Substitutions in a nanobody designed against RteC

The target was the RteC protein from Flavobacteriaceae, possibly a single domain of it: MNEEKLFKYISFLKAEFARHSYDEYIDEDEINQLNIEIRRFKKYVIDSTIISDAFKQEIYKVDFNLEETRHNRSKPSIFFWLFGGDYGKRYAEQENRKNRFQKLSNDLENLEFRLKAM

The starting binder was a nanobody (VHH): QVQLQESGGGLVQAGGSLRLSCAASGTIIRNYNMGWYRQAPGKQREWVAGILAGGSTDYADFVKGRFTISRDNAKNTVFLQMNSLKPEDTAVYYCNRMLSLFGSSEGPWGKGTQVTVSS

A model of the two together, with the target as the first chain:
Amino acid sequence: MNEEKLFKYISFLKAEFARHSYDEYIDEDEINQLNIEIRRFKKYVIDSTIISDAFKQEIYKVDFNLEETRHNRSKPSIFFWLFGGDYGKRYAEQENRKNRFQKLSNDLENLEFRLKAM
Amino acid sequence: QVQLQESGGGLVQAGGSLRLSCAASGTIIRNYNMGWYRQAPGKQREWVAGILAGGSTDYADFVKGRFTISRDNAKNTVFLQMNSLKPEDTAVYYCNRMLSLFGSSEGPWGKGTQVTVSS
Repeated sequence: MNEEKLFKYISFLKAEFARHSYDEYIDEDEINQLNIEIRRFKKYVIDSTIISDAFKQEIYKVDFNLEETRHNRSKPSIFFWLFGGDYGKRYAEQENRKNRFQKLSNDLENLEFRLKAM
Repeated sequence: QVQLQESGGGLVQAGGSLRLSCAASGTIIRNYNMGWYRQAPGKQREWVAGILAGGSTDYADFVKGRFTISRDNAKNTVFLQMNSLKPEDTAVYYCNRMLSLFGSSEGPWGKGTQVTVSS
């Protein structure tokens, strides 16, 4: 019961990360909003007097860094190639972004399992 | 481009029921945390209910036990079943992605669907 809000928050973030792992494109405002929610979650965990120290230590193991997701977020225009764009590099960066979000979603799913087994 | 269409509103007597629908196009709604919001004249838009991509639901205190949010992935639609309606539930109802567990959603907002509960 005391951890109900914690699990709702984890489920919310897991769903957001999973959604972005399927998106071909993401705008900067969505990444910024997601970073805001990540910061809110971290503050909630740090400030909580209800979440046990054991749970907090498991949560701290998750790396929420989104720095690498900021590349190649929009659909390329036909002018991308005309102005020297590298489609191969752009595609690789897009796949790295999607893989990062998939890893984050998996990390949160694994976190859920670990917390429930404690 | 994602488009959300709210429907199902109307005029109903207190104690009655309505079922709102939120049909989505341009995206697969199953993967989104989705919410219902409402705005009465002269008031701020407020969160009513949410359904997470994993199926978990949550409700504002003022509607608990009376409203039920659900999702039909085959129809790409989110529903809000509203029972035991009160005059205080009179508002325009909107659906949108939930971008925050604790906060408002960002636009764009649709036209919404008007719910009017007469006493």

Residues were numbered sequentially along each chain, not by an antibody scheme. The site was helical, combining target Tyr9, Phe12, Ala15 and Tyr44 with charged residues including Lys5, Lys8, Arg19, Asp29, Glu30, Glu37 and Arg40.

In the starting binder, CDR1 met target Phe12 and Arg19, CDR2 covered Lys8, Ser11 and Phe12, and CDR3 reached from Lys5, Tyr9 and Phe12 across to Glu30, Glu37 and Arg40. All structures, and all gains, losses and neutral effects, were estimated by computation rather than measured. Each variant was made from and compared with the baseline, meaning the best design at that point.

1. Glutamate in place of Ser100 in CDR3 was predicted to be deleterious. The serine had hydrogen-bonded to target Glu37 and Arg40, whereas the variant could not be placed reliably. A longer, acidic side chain may have crowded this polar spot or repelled Glu37.

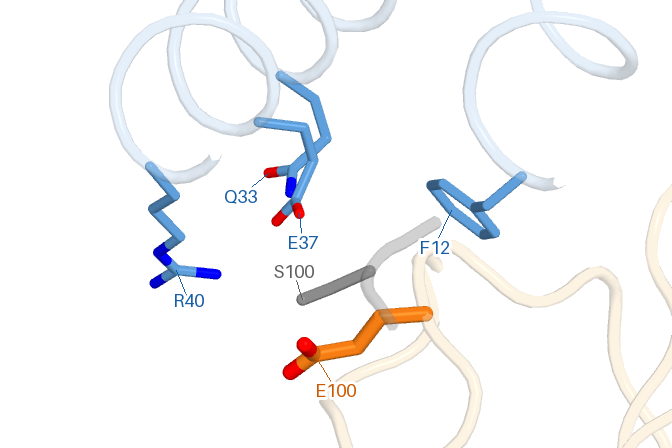
Glutamate (orange) in place of binder Ser100 (gray), overlaid on the baseline pose, with target Glu37 and Arg40 in blue. Here and below, any dashes link polar atoms that lie close in one sampled model; only those that persist from model to model count as bonds in the text.

2. Tyrosine in place of Ser100, with tryptophan in place of Leu101, reduced predicted binding. The leucine had rested against target Tyr9 and Phe12, and no dependable arrangement emerged for the variant. Two adjacent large rings may have been too bulky, although neither could be blamed individually.

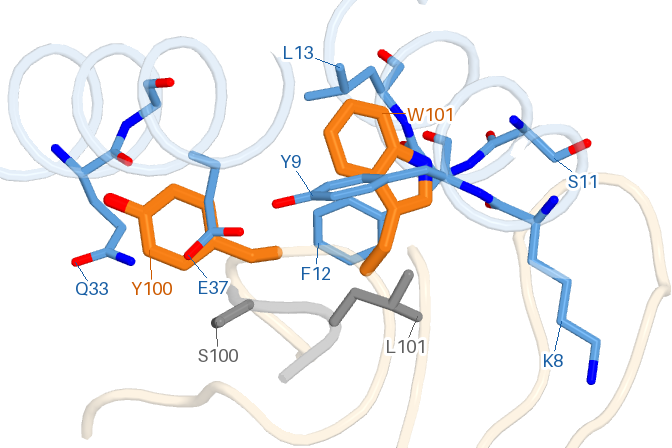
Tyrosine and tryptophan in place of binder Ser100 and Leu101, overlaid on the baseline pose near target Tyr9, Phe12 and Glu37.

3. Arginine in place of Leu52 in CDR2 was predicted to be damaging. Leucine had lain against target Ser11 and Phe12; with arginine, the binding geometry was uncertain. A long cation probably suited the phenyl ring's surroundings poorly, particularly with target Lys8 nearby.

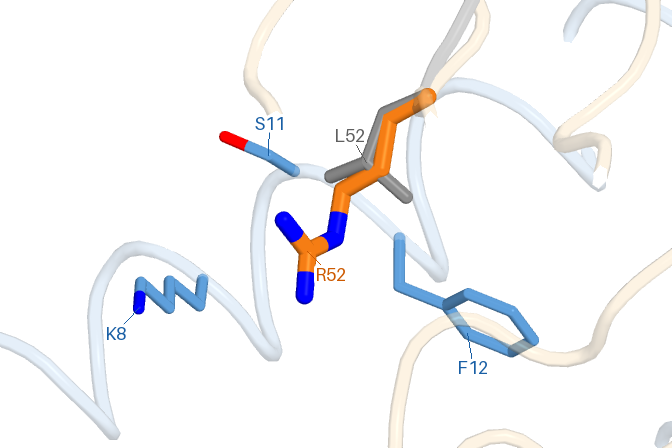
Arginine in place of binder Leu52, superimposed on the baseline pose beside target Lys8, Ser11 and Phe12.

4. With aspartate in place of Leu52, predicted binding was also reduced. Despite a charge complementary to target Lys8, no convincing complex formed, suggesting that nonpolar contact with Phe12 mattered more here.

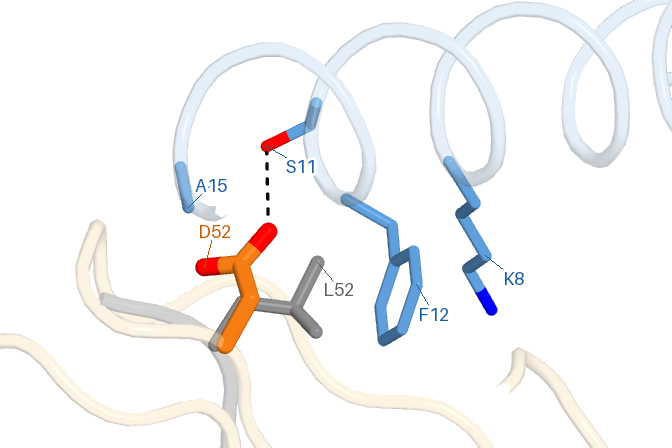
Aspartate in place of binder Leu52, with target Lys8, Ser11, Phe12 and Ala15.

5. Methionine in place of Leu52 was predicted to be deleterious. The side chain remained hydrophobic, yet the binder's placement became unreliable. Leucine's compact, branched shape therefore seemed to matter too.

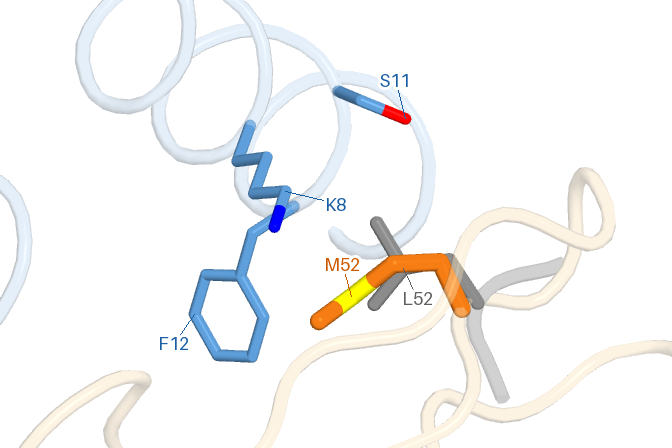
Methionine in place of binder Leu52, beside target Lys8, Ser11 and Phe12.

6. Tyrosine in place of Asp58 in CDR2 and lysine in place of Leu101 were together predicted to be damaging. The variant had no well-defined position. It lacked the carboxylate that had formed a salt bridge with target Lys8, and carried a charge where leucine had met Tyr9 and Phe12. Either change could have been responsible.

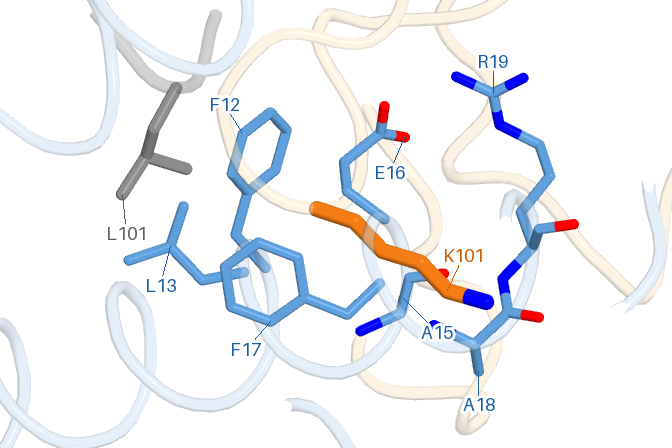
Lysine in place of binder Leu101, overlaid on the baseline pose, with target Phe12, Ala15, Glu16 and Arg19.

7. Isoleucine in place of Asn31 in CDR1 improved predicted binding. Asparagine had only grazed target Ala15, Arg19 and Tyr22, whereas isoleucine packed against Arg19, plausibly using the nonpolar stretch of that side chain. Elsewhere, binder Met98 gained contact with target Phe12, and the backbone of binder Leu101 hydrogen-bonded to target Glu37. This variant replaced the starting design as the baseline.

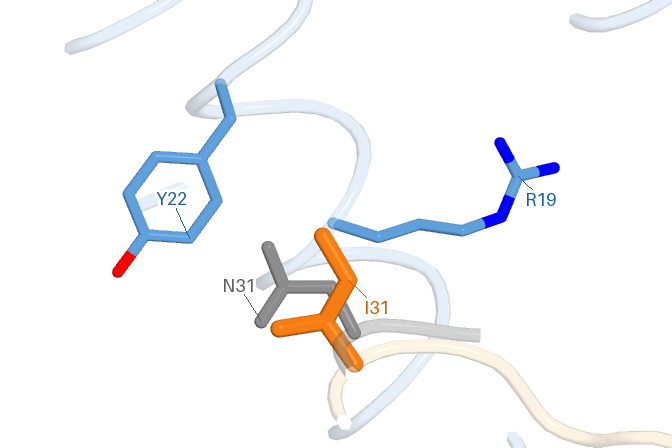
Isoleucine in place of binder Asn31, with target Arg19 and Tyr22.

8. Leucine in place of both Asn33 in CDR1 and Ser100 was predicted to be strongly deleterious. The asparagine had touched target Phe12 and hydrogen-bonded to its backbone. Leucine side chains could supply neither that bond nor the serine's bonds to target Glu37 and Arg40, which may explain why no reliable complex was obtained. The two effects were not separated.

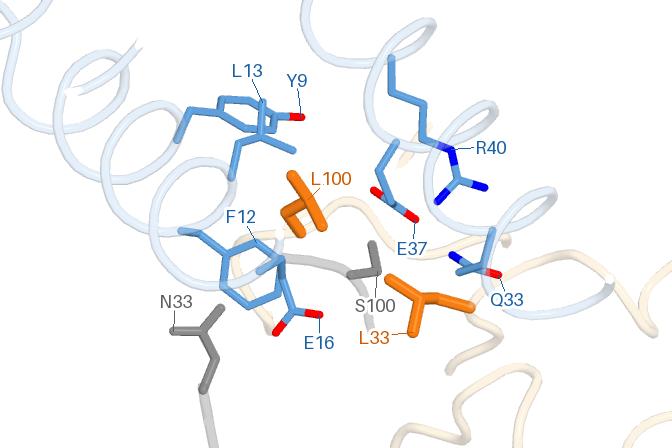
Leucines in place of binder Asn33 and Ser100, with target Phe12, Glu37 and Arg40.

9. Phenylalanine in place of Leu101 was predicted to be highly beneficial. It retained the contacts with target Tyr9 and Phe12 and the backbone bond to Glu37, while also reaching Lys5 and Lys8. The broader ring probably filled the space among these aromatic rings and lysine chains more fully. Binder Leu52 gained contact with target Lys8, and binder Phe102 with target Tyr44, although binder Arg97 lost its salt bridge to target Glu30. Phe101 joined Ile31 in the baseline.

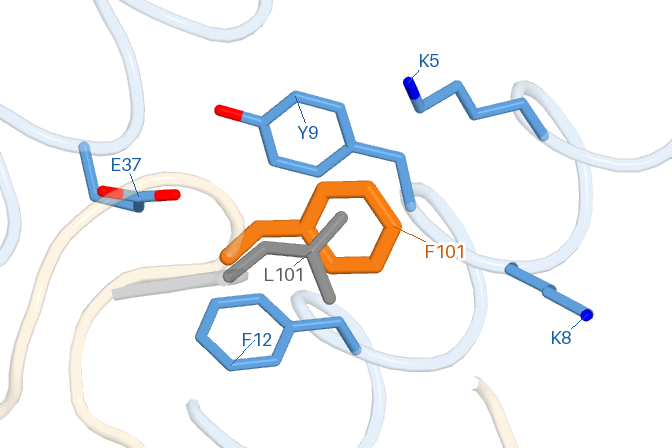
Phenylalanine in place of binder Leu101, among target Lys5, Lys8, Tyr9, Phe12 and Glu37.

10. Valine in place of Phe101 greatly reduced predicted binding. Valine kept the interactions with target Tyr9, Phe12 and Glu37 but fell short of both lysines. Binder Leu52 also lost target Lys8, and binder Phe102 lost target Tyr9 and Tyr44, suggesting that the ring had supported neighbouring contacts. The return of binder Arg97's salt bridge did not compensate.

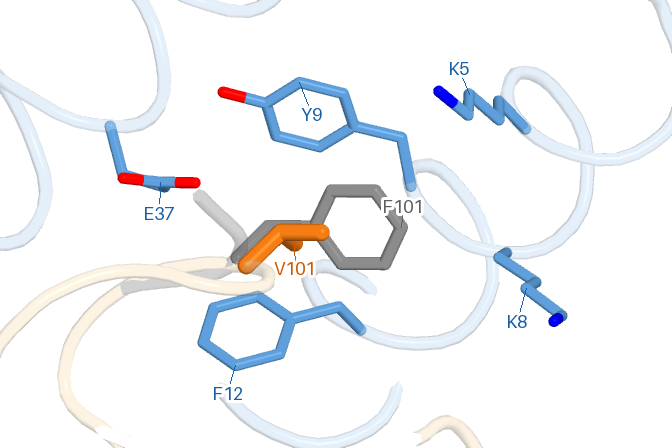
Valine in place of binder Phe101, among target Lys5, Lys8, Tyr9 and Phe12.

11. Valine in place of Ala53 in CDR2, with tyrosine in place of Phe102 in CDR3, was predicted to be neutral. Valine packed against target Ala15, which alanine had scarcely reached, while tyrosine kept target Lys5 but lost Tyr9 and Tyr44. A gain and a loss may have cancelled, and the baseline was retained.

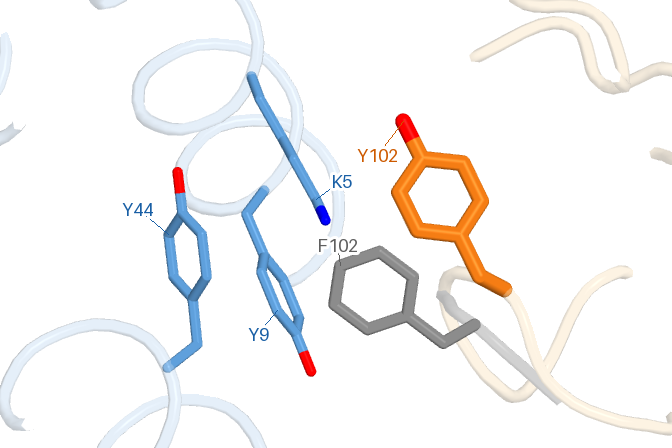
Tyrosine in place of binder Phe102, with target Lys5, Tyr9 and Tyr44.

12. Arginine in place of Tyr32 in CDR1 was predicted to be damaging. Like tyrosine, it lay against target Arg19, but it brought two positive charges together. That repulsion, or the missing ring, apparently outweighed new salt bridges from binder Arg32 and Arg97 to target Glu30, and the separation of binder Arg97 from target Arg19.

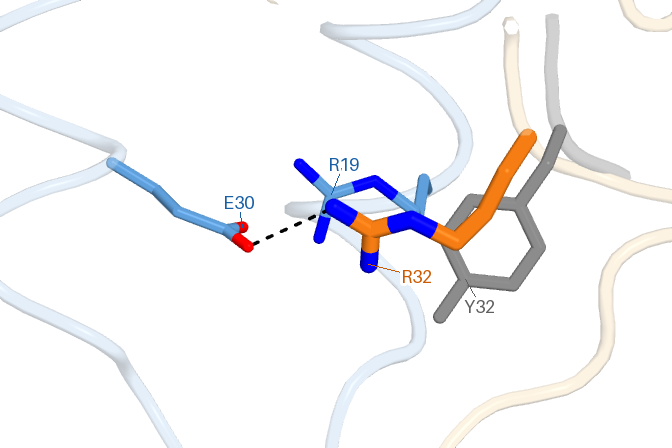
Arginine in place of binder Tyr32, with target Arg19 and Glu30.

13. With tryptophan in place of Leu52, predicted binding was sharply reduced. Leucine had fitted against target Lys8, Ser11 and Phe12, and the variant had no trustworthy orientation. The indole was probably too large, consistent with a narrow shape preference here.

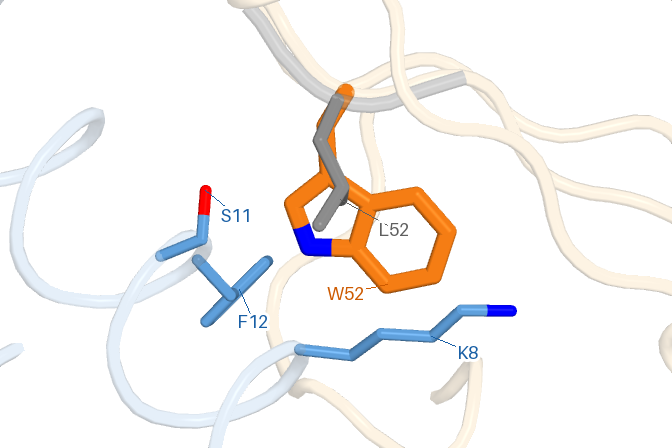
Tryptophan in place of binder Leu52, beside target Lys8, Ser11 and Phe12.

14. Valine in place of Ala53, combined with leucine in place of Glu106 in CDR3, was predicted to be advantageous. Valine again met target Ala15. The glutamate had made no persistent contact, whereas leucine lay against target Asp29 and Glu30, and binder Arg97 regained its salt bridge to Glu30. Added packing and removal of a negative charge near two acids could both have helped, but neither substitution was tested alone. Both entered the baseline.

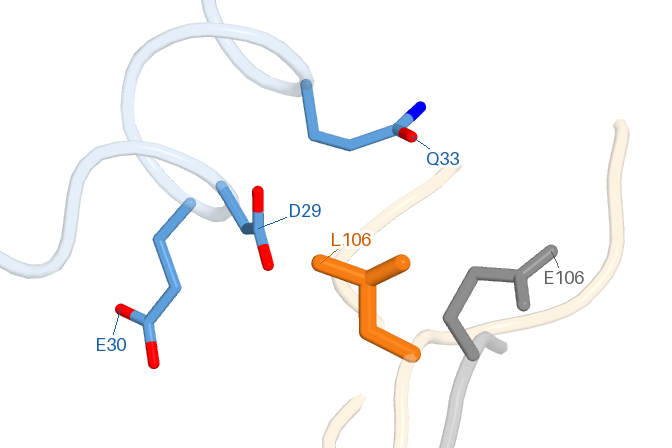
Leucine in place of binder Glu106, with target Asp29, Glu30 and Gln33.

15. Aspartate in place of Ser104 in CDR3 left predicted binding essentially unchanged. Neither residue engaged the target consistently, which probably explained the tolerance. The substitution was not carried forward.

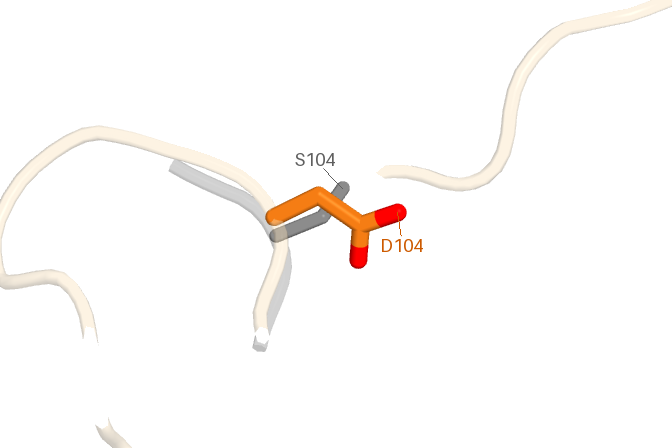
Aspartate in place of binder Ser104, with no target residue near enough to draw.

16. Isoleucine in place of Asn33 and phenylalanine in place of Leu106 were jointly predicted to be severely damaging. The binder could not be positioned with confidence. Loss of the asparagine's bond to the backbone of target Phe12 was one possible cause; a poorly fitting ring beside target Asp29 and Glu30 was another.

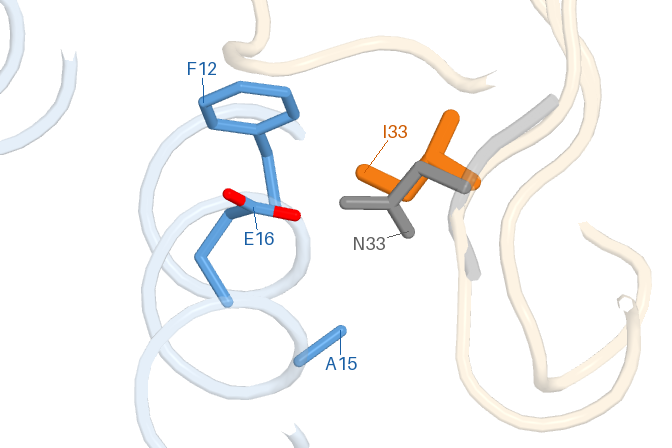
Isoleucine in place of binder Asn33, overlaid on the baseline pose near target Phe12, Ala15 and Glu16.

17. Tyrosine in place of Ile31, with isoleucine in place of Ser100, greatly reduced predicted binding. No clear binding mode remained. The pair altered the side chain resting on target Arg19 and removed the hydroxyl bonded to Glu37 and Arg40. The latter change echoed the first variant, but its share here was unknown.

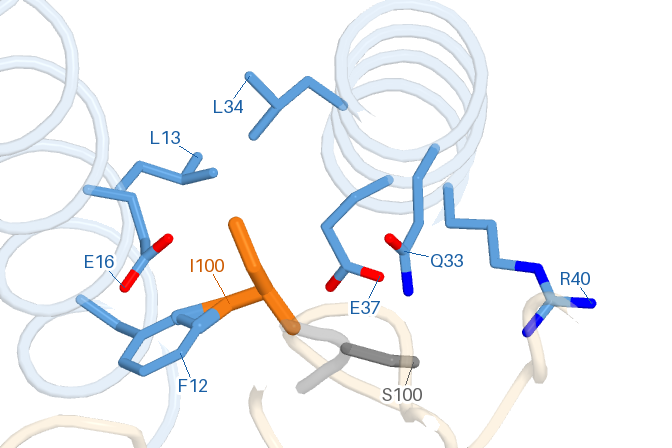
Isoleucine in place of binder Ser100, with target Gln33, Glu37 and Arg40.

18. Proline in place of Phe101 was predicted to be strongly deleterious. Proline lacks both the ring that had contacted target Lys5, Lys8, Tyr9 and Phe12 and the amide hydrogen needed for the backbone bond to Glu37. These losses, or a distorted loop, could explain the variant's uncertain placement.

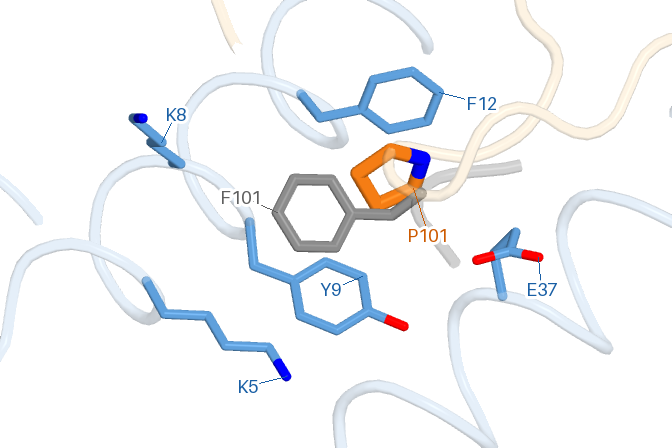
Proline in place of binder Phe101, with target Lys5, Lys8, Tyr9, Phe12 and Glu37.

The best design was variant 14, which carried Ile31, Val53, Phe101 and Leu106 and had greatly improved predicted binding relative to the start: QVQLQESGGGLVQAGGSLRLSCAASGTIIRIYNMGWYRQAPGKQREWVAGILVGGSTDYADFVKGRFTISRDNAKNTVFLQMNSLKPEDTAVYYCNRMLSFFGSSLGPWGKGTQVTVSS

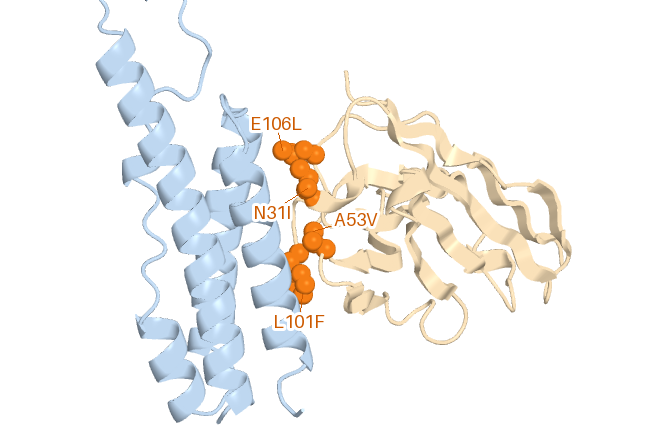
The whole final complex, with the target pale blue, the binder pale orange and side chains differing from the start as orange spheres.

In this confidently modelled interface, the predictions favored phenylalanine at binder position 101, against target Lys5, Lys8, Tyr9 and Phe12, with binder Phe102 extending to target Tyr44. They also favored branched hydrophobic binder residues: Leu52 against target Lys8 and Phe12, Ile31 against Arg19, and, as a pair, Val53 against Ala15 and Leu106 against Asp29 and Glu30.

Among polar binder residues, they favored keeping the small hydroxyl side chain of Ser100 for target Glu37 and Arg40. Keeping binder Asn33 for the target's Phe12 backbone and binder Asp58 for target Lys8 was supported only by double substitutions. The predictions argued against replacing binder Leu52, shrinking residue 101 or removing its backbone amide hydrogen, and introducing like charges beside target Arg19 or Glu37.